A patch of protein that mixes acidic, basic and oily side chains poses an awkward problem: a binder must cover the oily parts while offering the charged ones a fair exchange for the water they lose. Here the patch lies on the largely helical FAD assembly factor SdhE from a Rhodospirillaceae bacterium, and the binder is an antibody Fv. All structures and binding outcomes below come from computation, not from measurement.

Target sequence: MDDRRKRILYRANHRGMTETDRLLGGFADAHLDAMTGPELDEFELLLDQGDNELLSWILADAPDNPDFAGNLVLKRIIAFKNNL

Starting design: VH: QVQLQQSDAELVKPGASVKISCKASGYTFTSNRMHWVKQKPEQGLEWIGYISPSWGIAKYNEKFKGKATLTADKSSSTAYMQLNSLTSEDSAVYFCKMELKQYWGQGTTLTVSS VL: DIVMTQSQKFMSTSLGNRVSVTCKASQNVLIFLAWFQQKPGQSPKTLIYSISKRKSGVPDRFTGSGSGTDFTLTINNVQSEDLAEYFCQQGLSTSLTFGGGTKLEIK

The predicted pose of the binder on its target:
């Protein structure tokens, strides 16, 4: 596991909020290994966001921030949540 | 189409070890955490832990640290649980369970008897 | 750990009746609440996930409701094949926890 993926995995699992740890950490455990460079870029942008914003977007099945409307990793996390 | 097929029932003596398998088919094995759950005849369900097949990372219920060891073999799509230093308290049915889509294995009965 | 409590261990009903199985979480579990059925000698079968969503193949007489910490599985028009034990499970934490179970008896 390279250093970039190692940091993403750690950040996804150590948000400090059980809900986002569950969703982002679980998603990363399942999918991070196979992600492309552009997907890693998109995931890192999501990891920079606050937990309350991320949680609200995921539970509403859509972001309320237009900068993230095209983020494909967010769409995959939403799909992950809908299969829990 | 998703199937979790567990190994056969075990009858073992106290102090022995056992390794229970859970062979997965019908989905991408590495895309799903595999949970293990204990059920005693008169008791409810107890979570043992999970294994992340993609990373080989396991997490355990504190009660089962040192008792259970969870592993996965990507090449055979098989999760394993080893139980050590068996006592009569370990006699139970053990289930593997997918985290996503919530499929269950058929169960493996472990009987620890002198 | 998130403690899941099913205060009713046994329930008794008649064919065609409506029964409600309750479950209480020690903290908010959001939408991550599932119900499963276990018949004697069998593995659990998932009925409901995300509080109220029926898994494919589950009859519509099974409904889930509730929010936050208080959840209910309702079985309408109880059938003889509903003789089983019913468990709730929280899935918010990866450290899964289960209710103690409610055994449904049909008179």
């Amino acid at each position: 596991m390279d250093d970039r993926r190692k940091r993403i995995l750690y950040r996804a699992n150590h948000r400090g909020m059980t809900e986002t740890d569950r969703l982002l950490g679980g998603f990363a455990d399942a999918h991070l290994d196979a992600m492309t460079g552009p997907e890693l870029d998109e995931f890192e942008l999501l990891l920079d966001q606050g937990d309350n914003e991320l949680l609200s977007w995921i539970l509403a099945d859509a972001p309320d921030n237009p900068d993230f409307a095209g983020n494909l990793v967010l769409k995959r996390i939403i799909a992950f949540k809908n299969n829990l | 189409q998703v199937q979790l097929q567990q190994s056969d029932a075990e009858l073992v003596k106290p102090g022995a070890s056992v390794k229970i398998s859970c062979k997965a088919s019908g989905y991408t094995f590495t895309s799903n955490r595999m949970h293990w759950v204990k059920q005693k005849p008169e008791q409810g369900l107890e979570w043992i832990g999970y294994i992340s097949p993609s990373w080989g990372i396991a997490k355990y219920n504190e009660k089962f640290k040192g008792k259970a060891t969870l592993t996965a073999d990507k090449s055979s799509s098989t999760a394993y649980m080893q139980l050590n230093s068996l006592t009569s308290e370990d006699s139970a049915v053990y289930f593997c369970k997918m985290e996503l889509k919530q499929y269950w294995g058929q169960g493996t009965t472990l009987t620890v008897s002198s | 750990d998130i403690v899941m409590t099913q205060s009713q261990k046994f329930m008794s009903t008649s064919l065609g009746n409506r029964v409600s199985v309750t479950c209480k979480a020690s903290q908010n579990v959001l939408i991550f609440l599932a119900w499963f059925q276990q018949k004697p000698g069998q593995s659990p079968k998932t009925l409901i996930y995300s509080i109220s969503k029926r898994k494919s193949g589950v009859p519509d007489r099974f409904t889930g409701s509730g929010s936050g910490t208080d959840f209910t599985l309702t079985i309408n028009n109880v059938q003889s094949e509903d003789l089983a034990e019913y468990f709730c499970q929280q899935g918010l934490s990866t450290s899964l926890t289960f209710g103690g179970g409610t055994k449904l008896e049909i008179k």

Numbering runs sequentially along each chain. At the start, heavy-chain E99 forms a salt bridge with target R22, heavy-chain R33 forms one with target D29, and heavy-chain W55 lies across target M1, L9, D29, L32 and D33. CDR-H3 meets the target's C-terminal end, while the light chain covers target T18, E19, R22, L23, K81 and L84. Each variant is built on, and compared with, the best design so far.

Suppose someone swaps in light-chain L92M. Is that a predicted upgrade for binding?

Result: No, a downgrade. In CDR-L3, the leucine touches target T18 and E19, and its backbone hydrogen-bonds to target R22. Methionine keeps only E19, although heavy-chain W55 gains a bond to the backbone of target A28. A flexible, unbranched chain may fit this spot less well. Leucine stays.

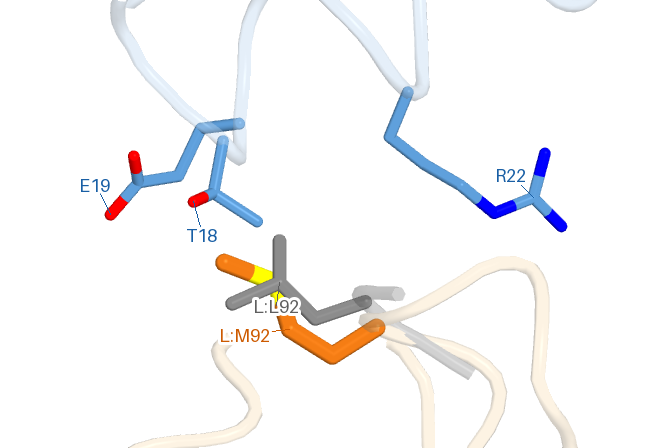
Light-chain L92M beside target T18, E19 and R22, with the old side chain gray, the new one orange and the target's residues blue. Only one of the repeated predictions is pictured each time, with dashes for its possible hydrogen bonds; the text counts only contacts that most of the models share.

Can you tell whether heavy-chain L100Q improves or worsens predicted binding?

Result: It improves it. This CDR-H3 leucine rests against target F80, N83 and L84. Glutamine keeps only F80, and light-chain T94 loses touch with target R22, so the contacts do not explain the gain. The substitution is carried forward.

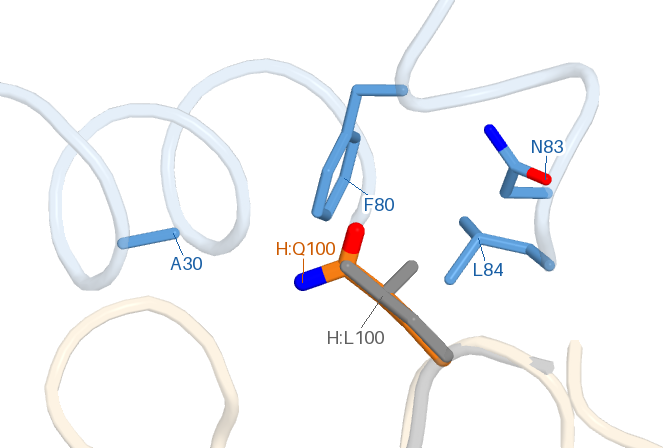
Heavy-chain L100Q with target A30, F80, N83 and L84.

Judge heavy-chain S31I + light-chain L92F: does predicted binding drop?

Result: Yes, it drops. In CDR-H1, serine only grazes target A30 and H31, whereas isoleucine settles against H31. Light-chain L92 now touches only target E19, and phenylalanine adds T18. Extra contact evidently need not mean a better fit, but neither substitution can be blamed alone. Both are discarded.

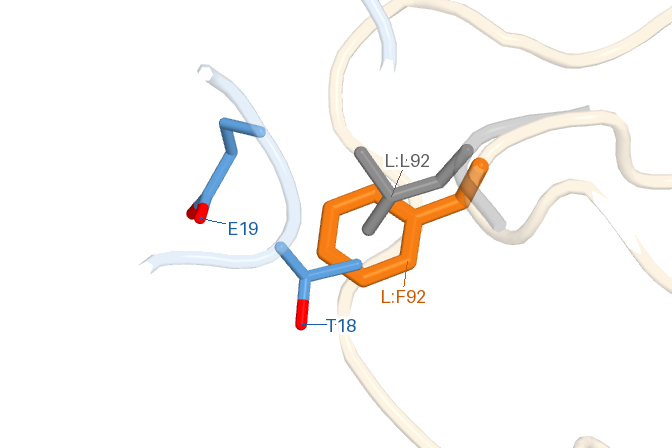
Light-chain L92F with target T18 and E19.

Does heavy-chain S52Q favour or disfavour binding in the model?

Result: It disfavours binding. The CDR-H2 serine sits against target D29. Glutamine does too, and hydrogen-bonds to its backbone, but heavy-chain W55 loses its own bond to that backbone. The longer side chain may disturb its neighbour, so serine stays.

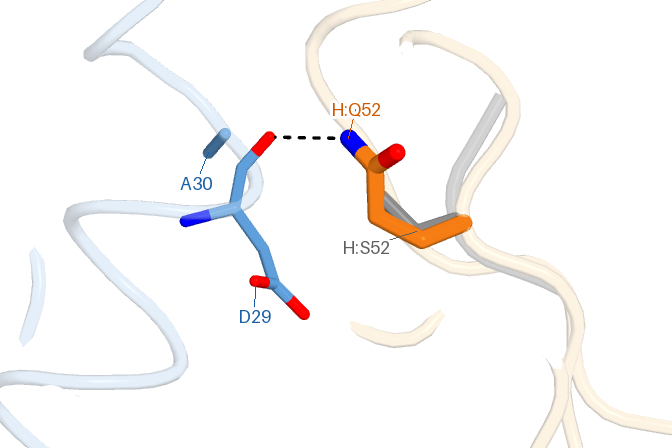
Heavy-chain S52Q with target D29 and A30.

May I ask whether light-chain K53R is bad news for predicted binding?

Result: No, neither good nor bad. Lysine and arginine alike only brush target N82 from CDR-L2. Trading one positive charge for another at the rim changes little, and lysine is kept.

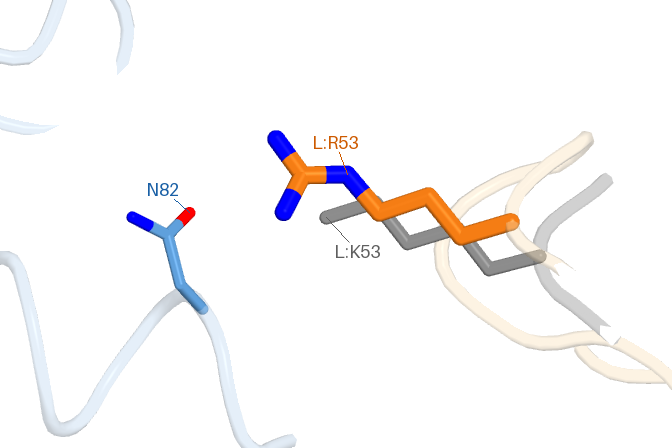
Light-chain K53R with target N82.

Assume heavy-chain Q100W is introduced. Is binding predicted to drop?

Result: Yes, it is predicted to drop. Glutamine touches target F80, while tryptophan also reaches target H31 and N83 and hydrogen-bonds to the F80 backbone. Heavy-chain S52 and W55 even gain bonds to target D29. These contacts do not explain the loss, but glutamine has now outdone both leucine and tryptophan, suggesting that this position suits a slim polar side chain. It stays.

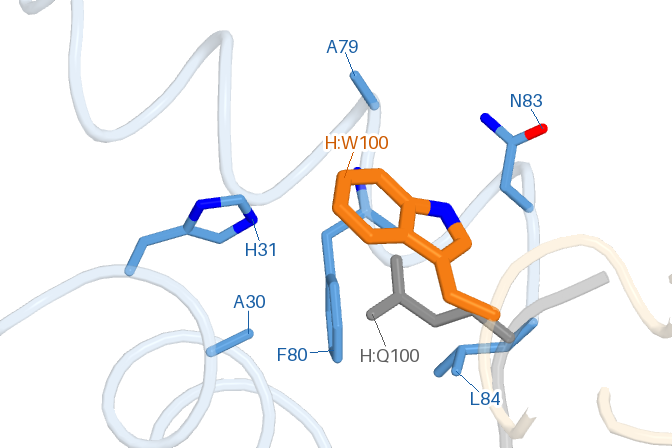
Heavy-chain Q100W with target A30, H31, A79, F80, N83 and L84.

Suppose we make light-chain L30I + L92I. Is that an upgrade for computed binding?

Result: No, more of a wash. Both isoleucines keep the leucines' contact with target E19. In CDR-L1, light-chain I30 and its neighbour I31 also pick up target L59. These swaps preserve size and oiliness, which may be why the pair is tolerated. Neither is adopted.

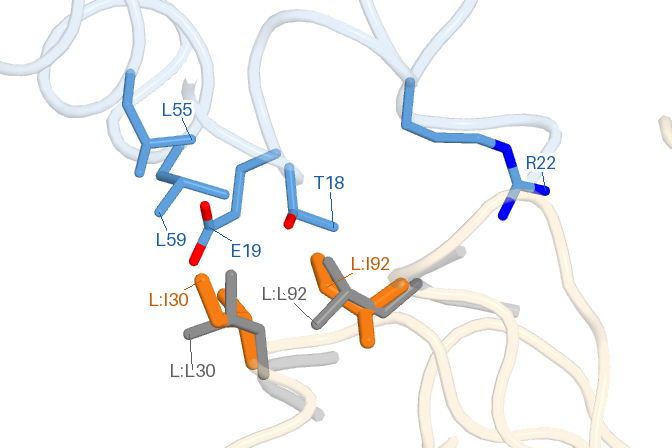
Light-chain L30I + L92I with target T18, E19, R22, L55 and L59.

Is heavy-chain K101F expected to improve or worsen binding?

Result: It is expected to improve it. The CDR-H3 lysine holds target N83 through a backbone-to-backbone hydrogen bond. Phenylalanine preserves that bond and also lies against N83. A flat ring probably adds useful cover without disturbing the backbone pairing. This becomes the best design so far.

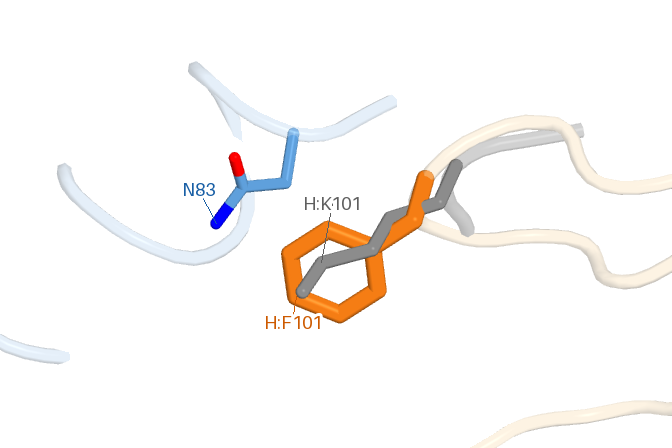
Heavy-chain K101F with target N83.

Judge heavy-chain S54H + light-chain L92I: does modelled binding fall?

Result: Yes, it falls. The CDR-H2 serine has only glancing contact with target D29 and D33, while histidine presses against D33 and hydrogen-bonds to it. The isoleucine keeps target E19, and light-chain L30 gains target L55. Since light-chain L92I appeared in a neutral pair, suspicion falls on the histidine, though this variant does not isolate it. Neither is kept.

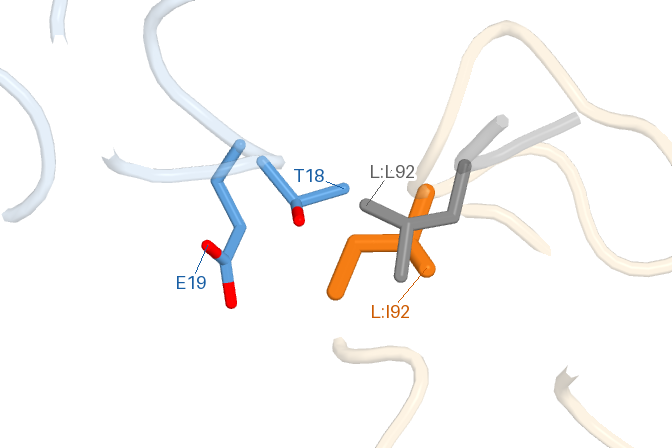
Light-chain L92I with target T18 and E19.

Comment on whether heavy-chain S31E + Q102H favours or disfavours predicted binding.

Result: It favours binding. Glutamate turns a faint contact with target H31 into a firm one, and histidine in CDR-H3 does the same with target L84. Heavy-chain S52 also settles against target D29. An acid may suit the target's histidine, and a ring may help cover its terminal leucine, but the credit cannot be divided. Both are carried forward.

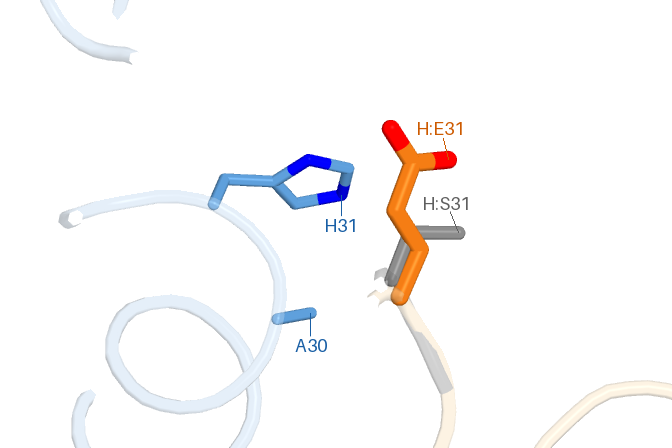
Heavy-chain S31E with target A30 and H31.

Would light-chain T94I be bad news for the computed binding?

Result: No, it makes little difference. In the best design so far, this CDR-L3 threonine again rests against target R22, and isoleucine does likewise. Both branch close to the backbone, so shape may matter more here than the hydroxyl. Threonine remains.

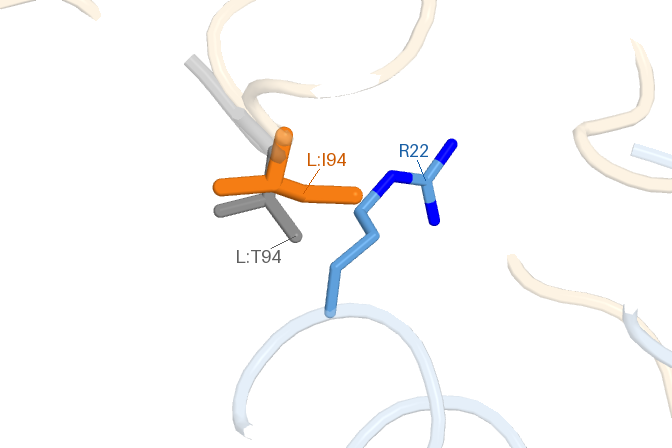
Light-chain T94I with target R22.

Assume heavy-chain S54Y is introduced. Is binding predicted to weaken?

Result: Yes, it is predicted to weaken. Where serine hardly meets target D29 and D33, tyrosine lies against D33 and hydrogen-bonds to it, much as histidine does. Heavy-chain S52 gains a bond to target D29, and light-chain L30 reaches target L59. Perhaps covering the aspartate with a ring costs more in lost water than the bond repays. Serine stays.

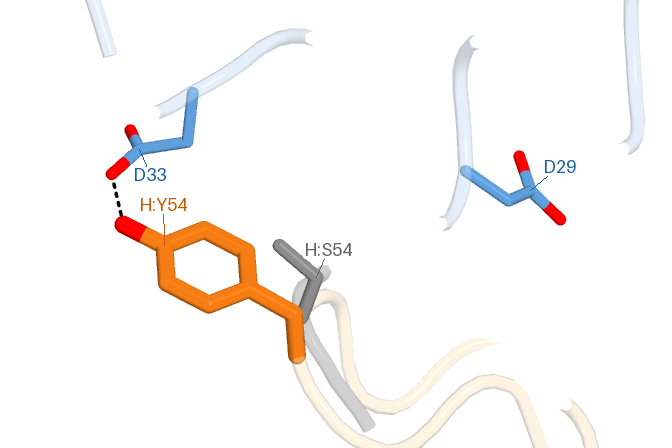
Heavy-chain S54Y with target D29 and D33.

Suppose someone swaps in heavy-chain S52Y. Is that a predicted upgrade?

Result: No, a large downgrade. Serine touches target D29, while tyrosine spreads over D29 and A30 and hydrogen-bonds to both backbones. Light-chain L92 regains target T18 and its bond to target R22, but heavy-chain W55 loses target L32 and heavy-chain E99 no longer nestles against R22. As with glutamine, added bulk seems to unsettle existing contacts. Serine is retained.

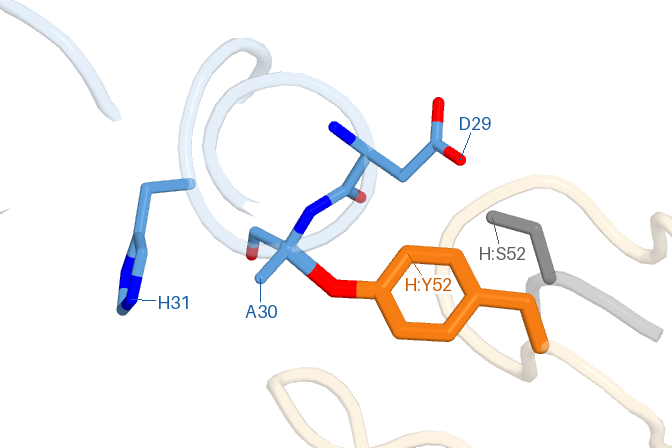
Heavy-chain S52Y with target D29, A30 and H31.

Can you tell whether heavy-chain T30V improves or worsens modelled binding?

Result: Neither; it looks neutral. Threonine and valine are nearly the same shape, and both only skim target D29 and A30 from CDR-H1. The hydroxyl appears to contribute little, and the design is left as it is.

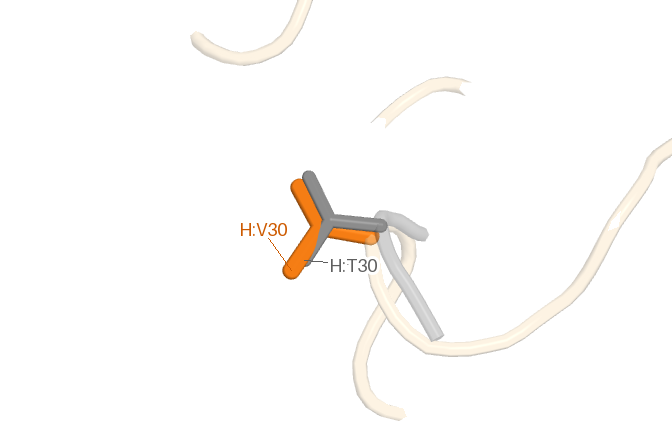
Heavy-chain T30V, with no target residue close enough to be drawn.

Judge the heavy-chain E99N variant: does predicted binding drop?

Result: Yes, it drops sharply. This CDR-H3 glutamate touches target R22 and L84 and forms the salt bridge with R22. With the shorter, uncharged asparagine, the model finds no reliable placement, so new contacts cannot be described. The charge pair probably anchors the interface, and glutamate stays.

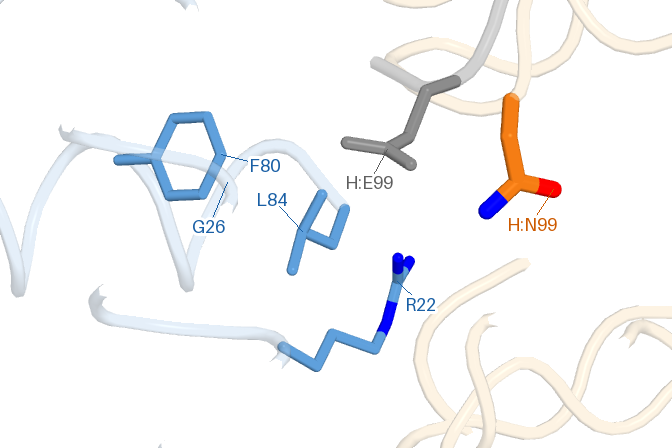
Heavy-chain E99N with target R22, G26, F80 and L84.

Does heavy-chain T30W favour or disfavour binding in the prediction?

Result: It disfavours binding. Threonine skims target D29 and A30, and tryptophan, for all its size, only skims A30. Light-chain L30 gains target L59, but heavy-chain S52 loses D29. Unlike valine, the big ring may nudge nearby loops while offering little itself. It is dropped.

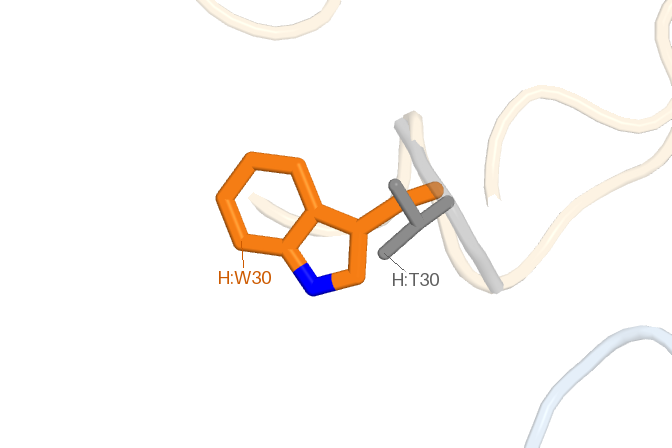
Heavy-chain T30W, with no target residue near enough to appear.

May I ask whether light-chain L92D is bad news for predicted binding?

Result: Yes, very bad news. Leucine lies against target E19, whereas aspartate puts a negative charge beside that acid. Heavy-chain E99 also loses its contact and salt bridge with target R22. Light-chain L30 gains target L59, and heavy-chain R33 moves away from the like-charged R22, without rescuing the variant. Repulsion between the acids plausibly disrupts the neighbouring charge pair. Leucine stays.

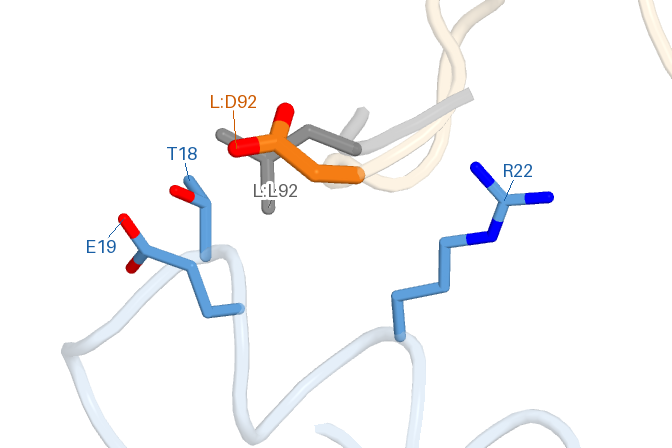
Light-chain L92D with target T18, E19 and R22.

Assume heavy-chain F101P is introduced. Is binding predicted to drop?

Result: Yes, and by a large margin. Phenylalanine covers target N83 and pairs with its backbone, while proline makes no lasting contact with the target. Heavy-chain E31, S52 and H102 lose their partners too, despite new contacts with target L84 and R22 elsewhere. Proline lacks a backbone NH and constrains the loop, either of which could break the pairing that lysine and phenylalanine both support. Phenylalanine is kept.

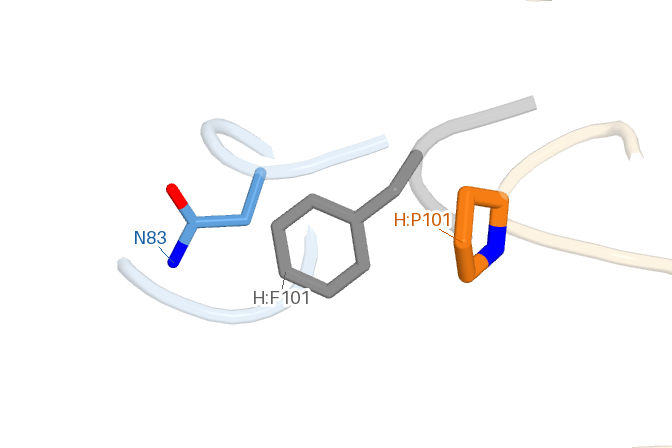
Heavy-chain F101P with target N83.

The best design overall carries heavy-chain S31E + L100Q + K101F + Q102H, with the light chain unchanged. It is predicted to bind far better than the starting design, and its interface is modelled with confidence.

Final design: VH: QVQLQQSDAELVKPGASVKISCKASGYTFTENRMHWVKQKPEQGLEWIGYISPSWGIAKYNEKFKGKATLTADKSSSTAYMQLNSLTSEDSAVYFCKMEQFHYWGQGTTLTVSS VL: DIVMTQSQKFMSTSLGNRVSVTCKASQNVLIFLAWFQQKPGQSPKTLIYSISKRKSGVPDRFTGSGSGTDFTLTINNVQSEDLAEYFCQQGLSTSLTFGGGTKLEIK

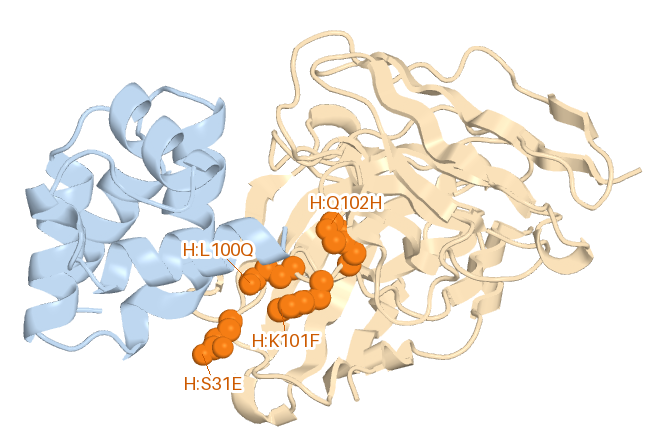
The whole final complex, with the target pale blue, the binder pale orange and the side chains that differ from the start shown as orange spheres.

The predictions favour a binder that meets target R22 with an acid, heavy-chain E99, and meets nearby target E19 with a branched, oily side chain at light-chain 92. At the target's C-terminal end, they favour a slim polar residue at heavy-chain 100 against F80, and a ring at heavy-chain 101 that covers N83 while preserving the backbone hydrogen bond. Heavy-chain E31 against target H31 and heavy-chain H102 against target L84 are favoured as a pair. Heavy-chain R33 and W55 around target D29, and light-chain F32 against target L23 and L84, also form part of the modelled interface, though no variant tests them.

The predictions argue against bulky side chains at heavy-chain 30, 52, 54 and 100, an acid beside target E19, proline at heavy-chain 101, and loss of the charge pair with target R22. Added contacts and hydrogen bonds often accompany weaker predicted binding here, so what this target appears to want is a close fit that leaves its existing anchors undisturbed.